Engineer: The target is a protein adenylyltransferase, or possibly one domain of it: MEESIRTRIDELLSVIRSFKDAERVRFIILYGSALRGEGWSDIDLAVYYDGTPDEAADFRLRVLCEVDEIFDVQIFQQLPLYVRVQVLRGEVIYCDSERFLHDIAWETVKEFDDFKHRFYDYIGMAPMR

The starting design is a 71-residue minibinder: DREEIEALIASDEVTDEELREFERDPVEFAASKLVEYGGYDESDDEAMELFKLLYRRYAARYREVMARRAQ

Backbone model:
Amino acid sequence: MEESIRTRIDELLSVIRSFKDAERVRFIILYGSALRGEGWSDIDLAVYYDGTPDEAADFRLRVLCEVDEIFDVQIFQQLPLYVRVQVLRGEVIYCDSERFLHDIAWETVKEFDDFKHRFYDYIGMAPMR
Amino acid sequence: DREEIEALIASDEVTDEELREFERDPVEFAASKLVEYGGYDESDDEAMELFKLLYRRYAARYREVMARRAQ
Repeated sequence: MEESIRTRIDELLSVIRSFKDAERVRFIILYGSALRGEGWSDIDLAVYYDGTPDEAADFRLRVLCEVDEIFDVQIFQQLPLYVRVQVLRGEVIYCDSERFLHDIAWETVKEFDDFKHRFYDYIGMAPMR
Repeated sequence: DREEIEALIASDEVTDEELREFERDPVEFAASKLVEYGGYDESDDEAMELFKLLYRRYAARYREVMARRAQ
């Protein structure tokens, strides 16, 4: 991760820490092109927010109102399955419990592996290797 | 975007890098292509149809290249 990206992310973290419900944030992960340092225009962050879908959507809007437009903030639980798999390969910016993050990662990978098996059965093809 | 995904399906082109990625995990490769162009959604029937077509298209390209290299 580039130094300028880290500085920008630290500013966002300060905003989140100022919220009354900051403790509901279980982890934040940097993913996408900014992580790879390639021709990027956005900083993509996924936030796991421990609340109802409406509470998470409200949190997302509050963050977006307070931070630079360069940030693309998504709620982890609301992303499509494979997008969640890709996010979990990113850089962990914040995590309140490594055990919780590990459990979520395991469940997500397992769910995608189950999807892959159903996909091969559906199309009638064996895996290439 | 859907138009970009359809262009990928219609193309005969494949890079060496894409072949290696496909060989490593074909389903994941196809999923990553759909995510790149904003078309991945495991709960949407139309998105899943595009997913199947893209997978089959790259599988055909892979087999074709491997057949040529065996000669």

Where do they meet?

Analyst: The structures and outcomes here are all computed, so every effect on binding is a prediction rather than a measurement. The site is mostly helical, with a hydrophobic patch around target P80, Y82 and V83 and an aromatic face of F115, F119, Y120 and Y122.

The binder's third helix sets A31 and V35 against the patch and V27 against the aromatic face, while its E28 forms a salt bridge with target R89. The fourth helix adds M48, F51, K52 and Y55 along that face.

Engineer: What happens with E28K, E42G and E49R together?

Analyst: They are predicted to be harmful, and the binder has no reliable placement. Binder E28 pairs with target R89 and E49 hydrogen bonds to target Y122, while loop residue E42 has no stable contact. Lysine facing arginine could repel, though the edits aren't separated. The starting sequence remains the working design.

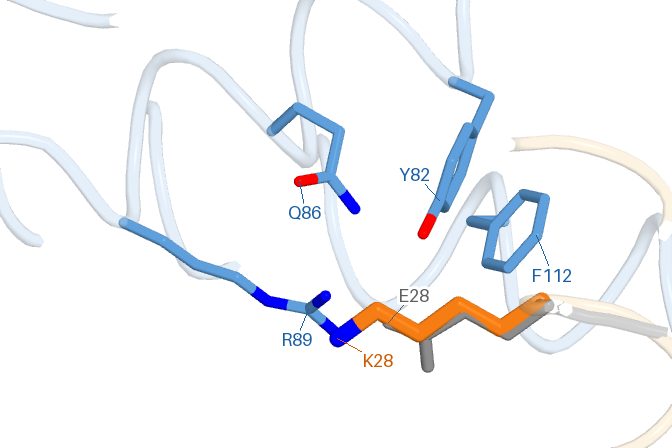
E28K overlaid on the earlier pose, with the old side chain gray, the new one orange and target Y82, Q86, R89 and F112 blue. The close-ups each come from a single predicted structure, whose polar contacts are dashed; the text goes by what most predictions agree on, which may be fewer bonds.

Engineer: And A31G, in the third helix?

Analyst: The modelled interface improves greatly, and this becomes the working design. Alanine rests against target Y82, whereas glycine only grazes Y82 and Q86. Binder E42 now packs against Y82 and hydrogen bonds to it, and V27 reaches target F112, although some contacts go, including binder D25's salt bridge to K116. Removing the methyl may give Y82 room to settle against the binder.

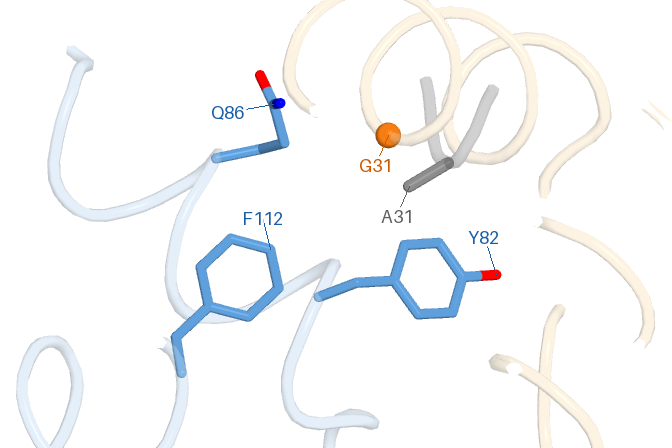
A31G beside target Y82, Q86 and F112.

Engineer: What about D16E, in the second helix?

Analyst: It is computed to be strongly unfavorable, leaving the docking uncertain. Binder D16 has no consistent target partner and the charge is unchanged, so the contacts don't explain this.

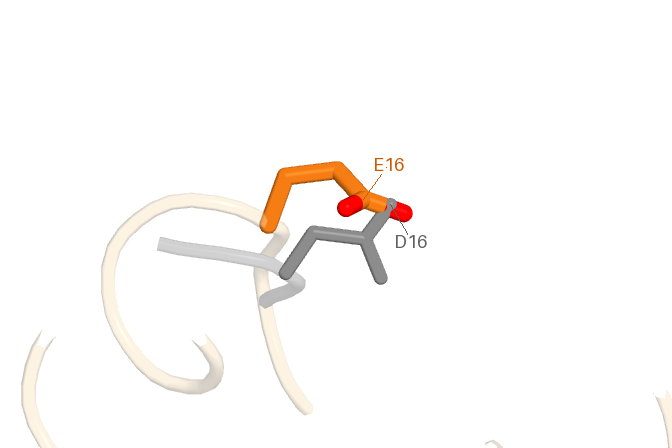
D16E overlaid on the earlier pose, with no target residue near enough to draw.

Engineer: How does K52L fare in the fourth helix?

Analyst: It is predicted to be very harmful. Binder K52 lies against target Y122, and with leucine no dependable complex emerges. Lysine's long, flexible chain and charged tip may suit that tyrosine better than a branched hydrocarbon does.

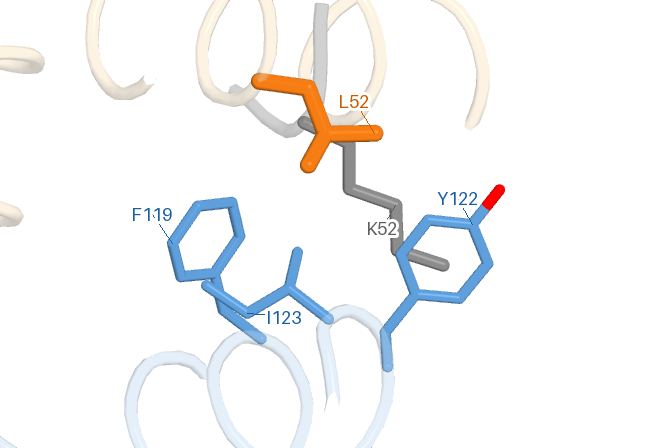
K52L near target F119, Y122 and I123.

Engineer: Suppose that helix takes D44E, A47E and A59M.

Analyst: The modelled interface deteriorates. Binder D44's hydrogen bond to the backbone of target L81 goes, and E44 stays near the like-charged target E111. Where A47 touches target Y82 and F115, E47 meets P80, L81 and F115 and hydrogen bonds to the L81 and Y82 backbone. M59 loses alanine's contact with target M128, and Y82 loses binder L34 while trading a hydrogen bond from E42 for one from E28. The losses may outweigh the gains.

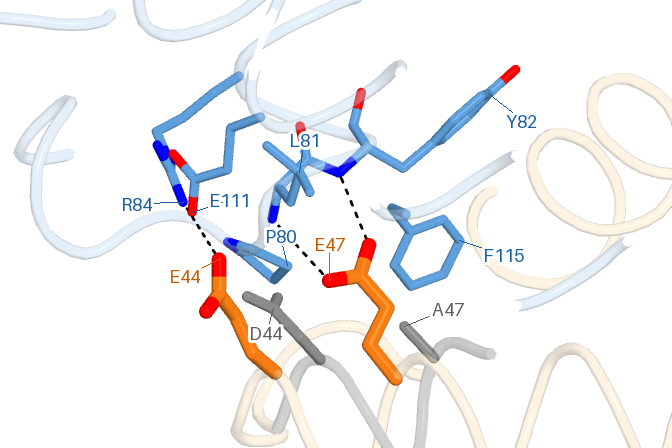
A47E and D44E among target P80, L81, Y82, E111 and F115.

Engineer: What do D25W, E42T and Y55L do?

Analyst: The set is computed to be highly unfavorable, with no settled pose. In the working design, loop residue D25 skims target Y120, E42 bonds to Y82, and Y55 covers F119, I123 and M128. Leucine may be too small to replace that ring, but either loop edit could also matter.

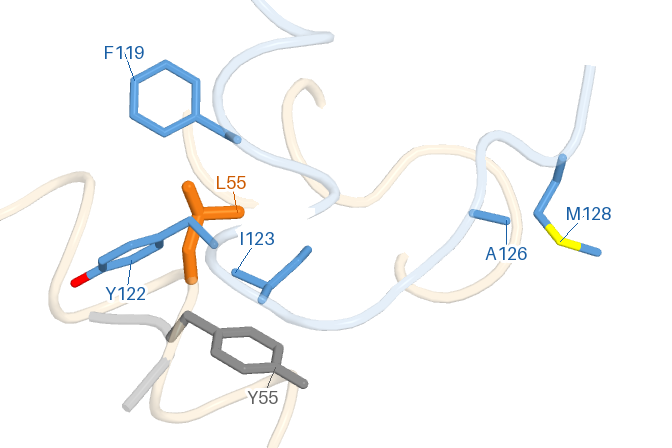
Y55L with target F119, Y122, I123 and M128.

Engineer: And A47Y alone?

Analyst: The modelled interface deteriorates sharply, and the binder's position becomes unclear. Binder A47 fits against target Y82 and F115, where a rigid aromatic ring probably lacks room.

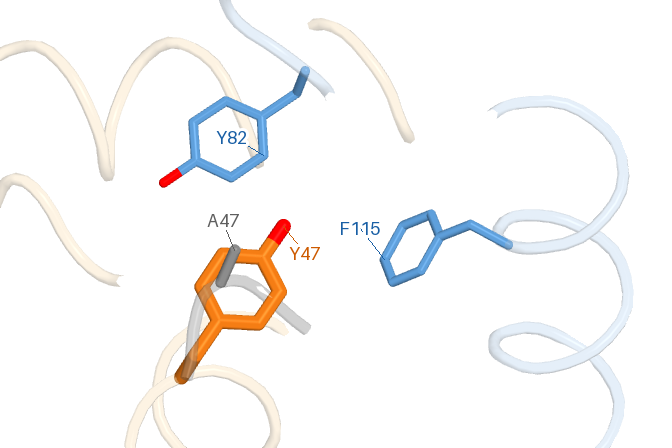
A47Y next to target Y82 and F115.

Engineer: How about Y40F, A59M and R63K?

Analyst: Together they are predicted to be very harmful. In the binder's loop, Y40 brushes target P80 and Y82, while F40 packs against L79 and V83. In the fourth helix, A59's packing against target M128 and R63's light touch on P127 and M128 both vanish. Losing that edge may cost more than the loop gains.

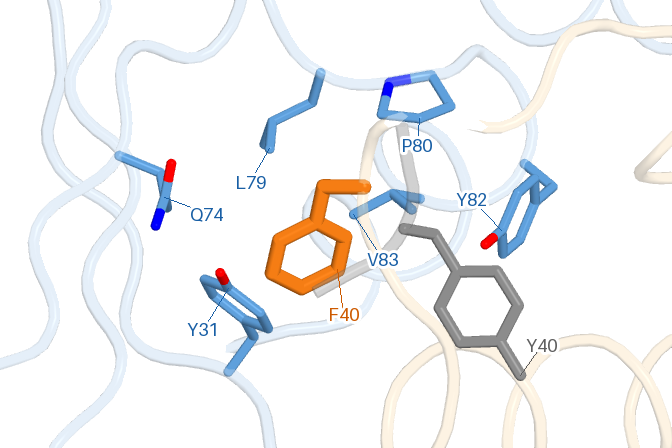
Y40F near target L79, P80, Y82 and V83.

Engineer: What comes of E28W, D44Y and R56K?

Analyst: They are computed to be strongly unfavorable, and no trustworthy pose remains. Each replaces a polar link: binder E28 to target R89, D44 to the L81 backbone, and R56 to Y122. The aromatics cannot supply a carboxylate's charge, which is one plausible cause.

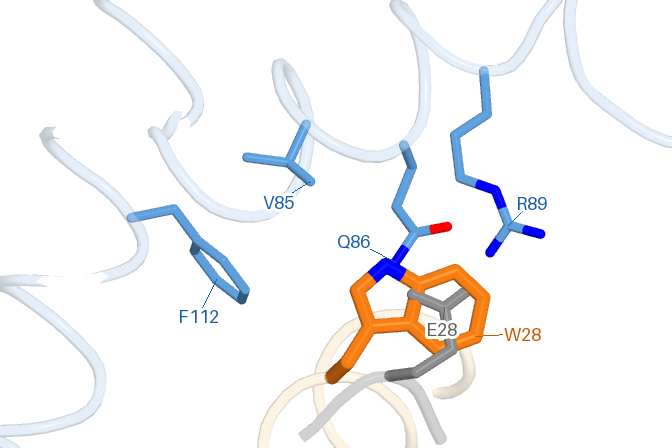
E28W with target V85, Q86, R89 and F112.

Engineer: And A60E, in the fourth helix?

Analyst: That edit is predicted to be very harmful, with the docking unresolved. Binder A60 makes no lasting target contact, so the contacts offer no explanation.

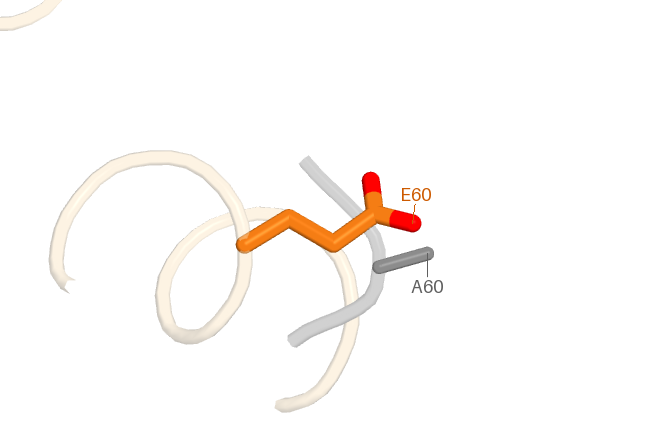
A60E, with no target residue within drawing distance.

Engineer: What about S32Q, in the third helix?

Analyst: The modelled interface deteriorates badly. Binder S32 only just reaches target Q86, and glutamine leaves the pose in doubt. The longer side chain may crowd a close approach.

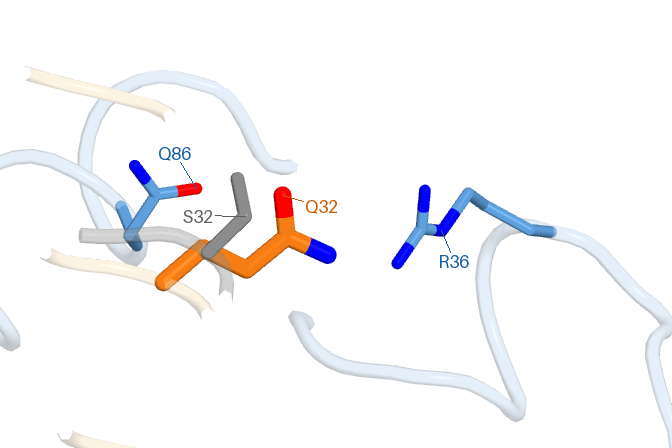
S32Q near target R36 and Q86.

Engineer: Take E42A, D44P and K52L together.

Analyst: This design is computed to be highly unfavorable and has no reliable placement. It removes the binder side chains that hydrogen bond to target Y82 and the L81 backbone, along with the lysine against Y122. K52L is already very harmful alone in the predictions, so the others' share is unknown.

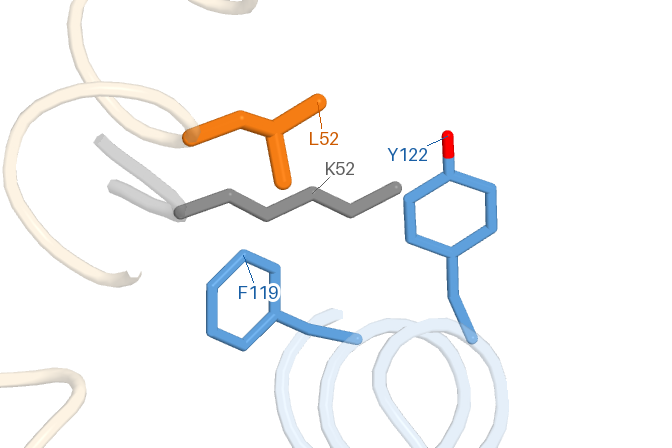
K52L beside target F119 and Y122.

Engineer: How does K52I compare with the working design?

Analyst: It is predicted to be harmful. Isoleucine keeps lysine's contact with target Y122 and adds F119. However, binder R56 loses its hydrogen bond to Y122, D45 its salt bridge to R118, and A47 its contact with F115. Extra local packing seems to come at the expense of the surrounding fit.

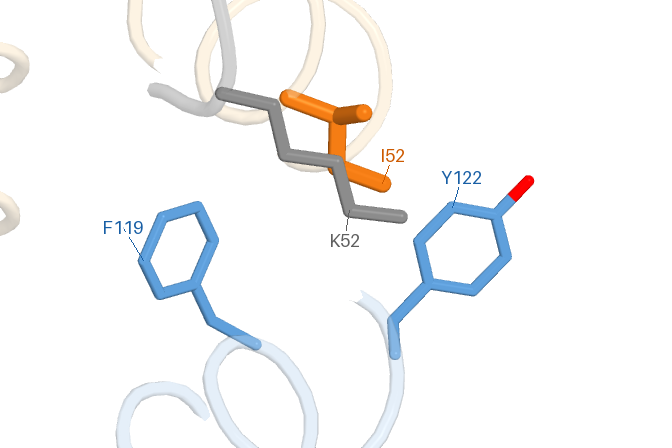
K52I beside target F119 and Y122.

Engineer: And D25N, L34P and K52R?

Analyst: The modelled interface deteriorates severely, with no clear docking. In the working design, D25 is just within reach of target Y120, L34 rests on Y82 and K52 on Y122. Proline may distort the third helix, though its effect isn't isolated.

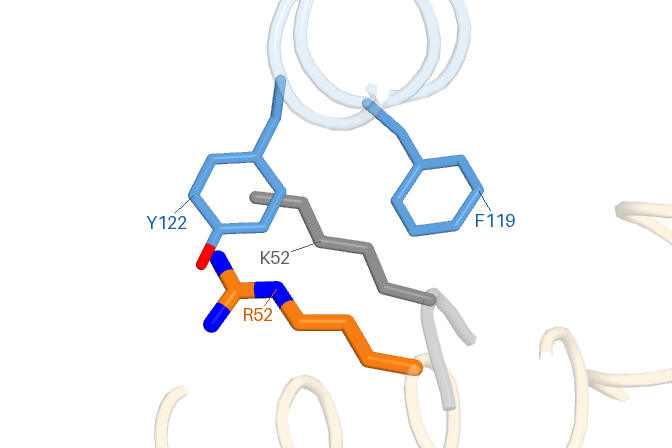
K52R with target F119 and Y122.

Engineer: What happens with G31A, M48E and K52I?

Analyst: They are computed to be very unfavorable, and the pose is uncertain. The methyl returns beside target Y82 and isoleucine replaces the lysine on Y122, each the poorer choice on its own. Binder M48 nestles against target F115, R118 and F119, where burying a charge by the rings is probably costly.

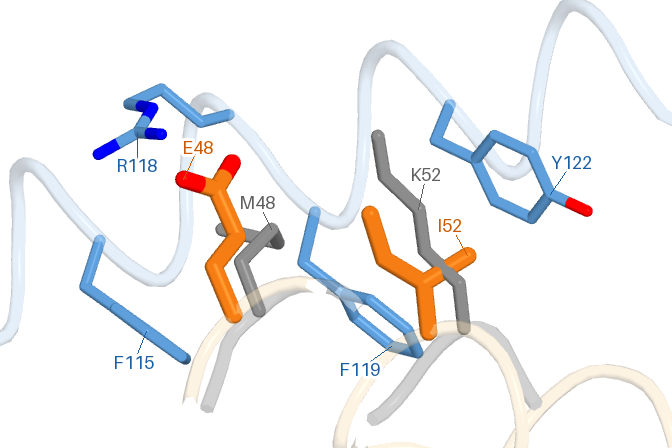
M48E and K52I overlaid on the earlier pose, with target F115, R118, F119 and Y122.

Engineer: What about F22K, M48A and K52E?

Analyst: That combination is predicted to be very harmful, giving no dependable complex. Binder F22, in the second helix, only grazes target M128. Shrinking M48 beside target F115 and F119, or reversing K52's charge beside Y122, may matter more.

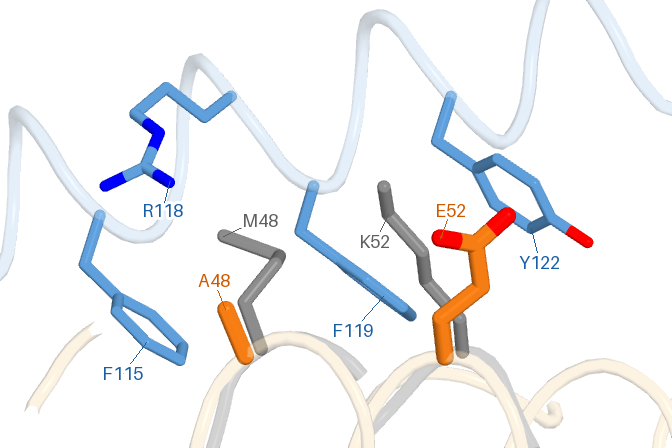
M48A and K52E overlaid on the earlier pose, with target F115, R118, F119 and Y122.

Engineer: And Y40S, D44K and A47G?

Analyst: The modelled interface deteriorates greatly, and the binder finds no definite position. Binder Y40 skims target P80 and Y82, D44 bonds to the L81 backbone, and A47 touches Y82 and F115. Lysine might complement target E111, but it cannot accept a hydrogen bond as aspartate does, and the other edits remove packing surface.

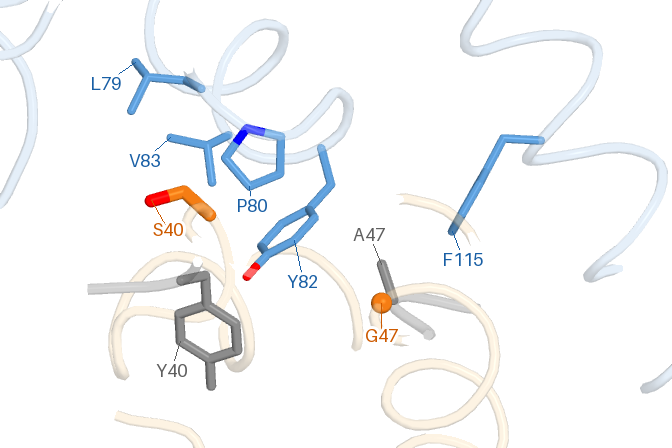
Y40S and A47G overlaid on the earlier pose, with target L79, P80, Y82, V83 and F115.

Engineer: How does D45E fare in the fourth helix?

Analyst: It is computed to be strongly unfavorable. Binder D45 forms a salt bridge with target R118, whereas glutamate finds no steady partner. Binder E42 also lets go of Y82, and A47 of F115, although D25 gains a salt bridge to K116 and V27 reaches F115. Length appears to matter here even when charge is kept.

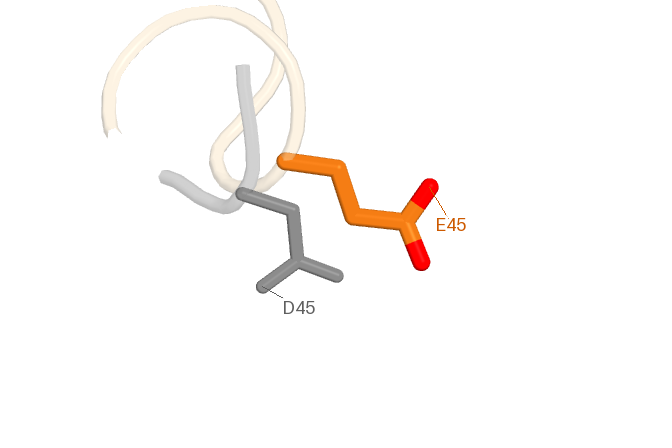
D45E with the old binder overlaid on the new pose and no target residue near enough to draw.

Engineer: What do L34Y, D44E and A47E do?

Analyst: They are predicted to be helpful, and all three enter the working design. Binder L34 lies on target Y82, while Y34 lies on P80. E44 gives up aspartate's bond to the target L81 backbone and remains near E111. E47 replaces alanine's packing on Y82 and F115 with packing on P80, L81 and F115, plus hydrogen bonds to the L81 and Y82 backbone.

The pose shifts: binder P26 meets target M125, V27's backbone bonds to Y120, and E28 takes over from E42 in bonding to Y82, while V27 leaves F112 and V35 leaves Q86. The same glutamates are computed to be unfavorable alongside A59M, so the difference could come from adding Y34, keeping A59, or both.

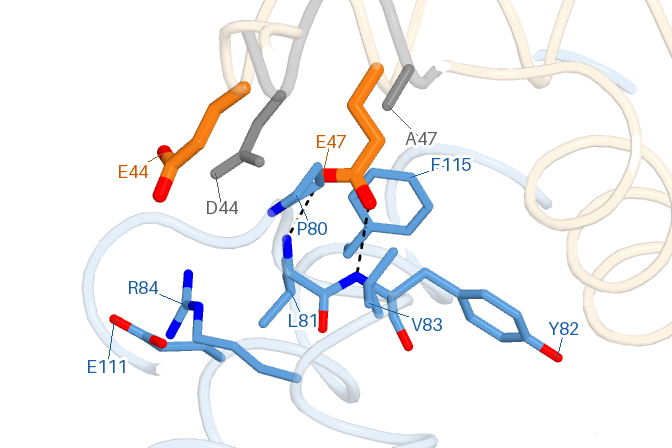
A47E and D44E among target P80, L81, Y82, V83, E111 and F115.

Engineer: Which design is best overall?

Analyst: The one carrying A31G, L34Y, D44E and A47E: DREEIEALIASDEVTDEELREFERDPVEFAGSKYVEYGGYDESEDEEMELFKLLYRRYAARYREVMARRAQ

Its interface is confidently modelled and is predicted to be far better than the starting one.

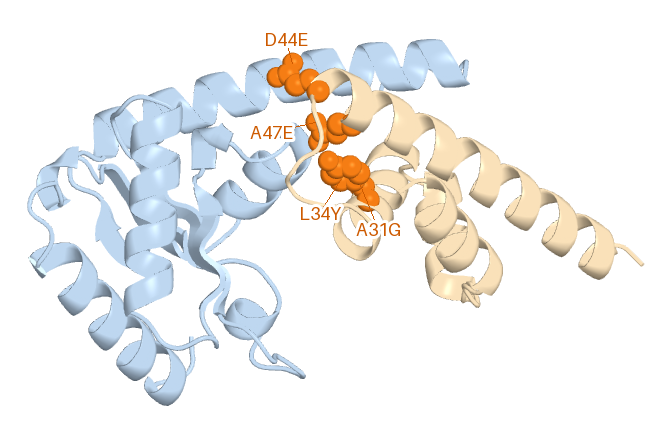
The whole final complex, with the target pale blue, the binder pale orange and side chains that differ from the start as orange spheres.

Engineer: So what does this target want from a binder?

Analyst: The predictions favor hydrophobic cover for the target face from F115 to I123, supplied by binder P26, V27, M48, F51 and Y55, with the long K52 and R56 side chains at Y122. Around target L79 to V83, they favor glycine at binder position 31, with Y34, V35 and Y40 providing the packing. Carboxylates supply the main polar links, binder E28 to target R89 and Y82, and E47 to the L81 and Y82 backbone.

They argue against an aromatic ring at binder position 47, branched hydrocarbons at 52, and lengthening S32 or D45. Replacing E28, M48, Y55 or A59 also looks risky, though that evidence comes only from combined edits. Even positions without steady target contacts, such as D16 and A60, cannot be assumed free to change.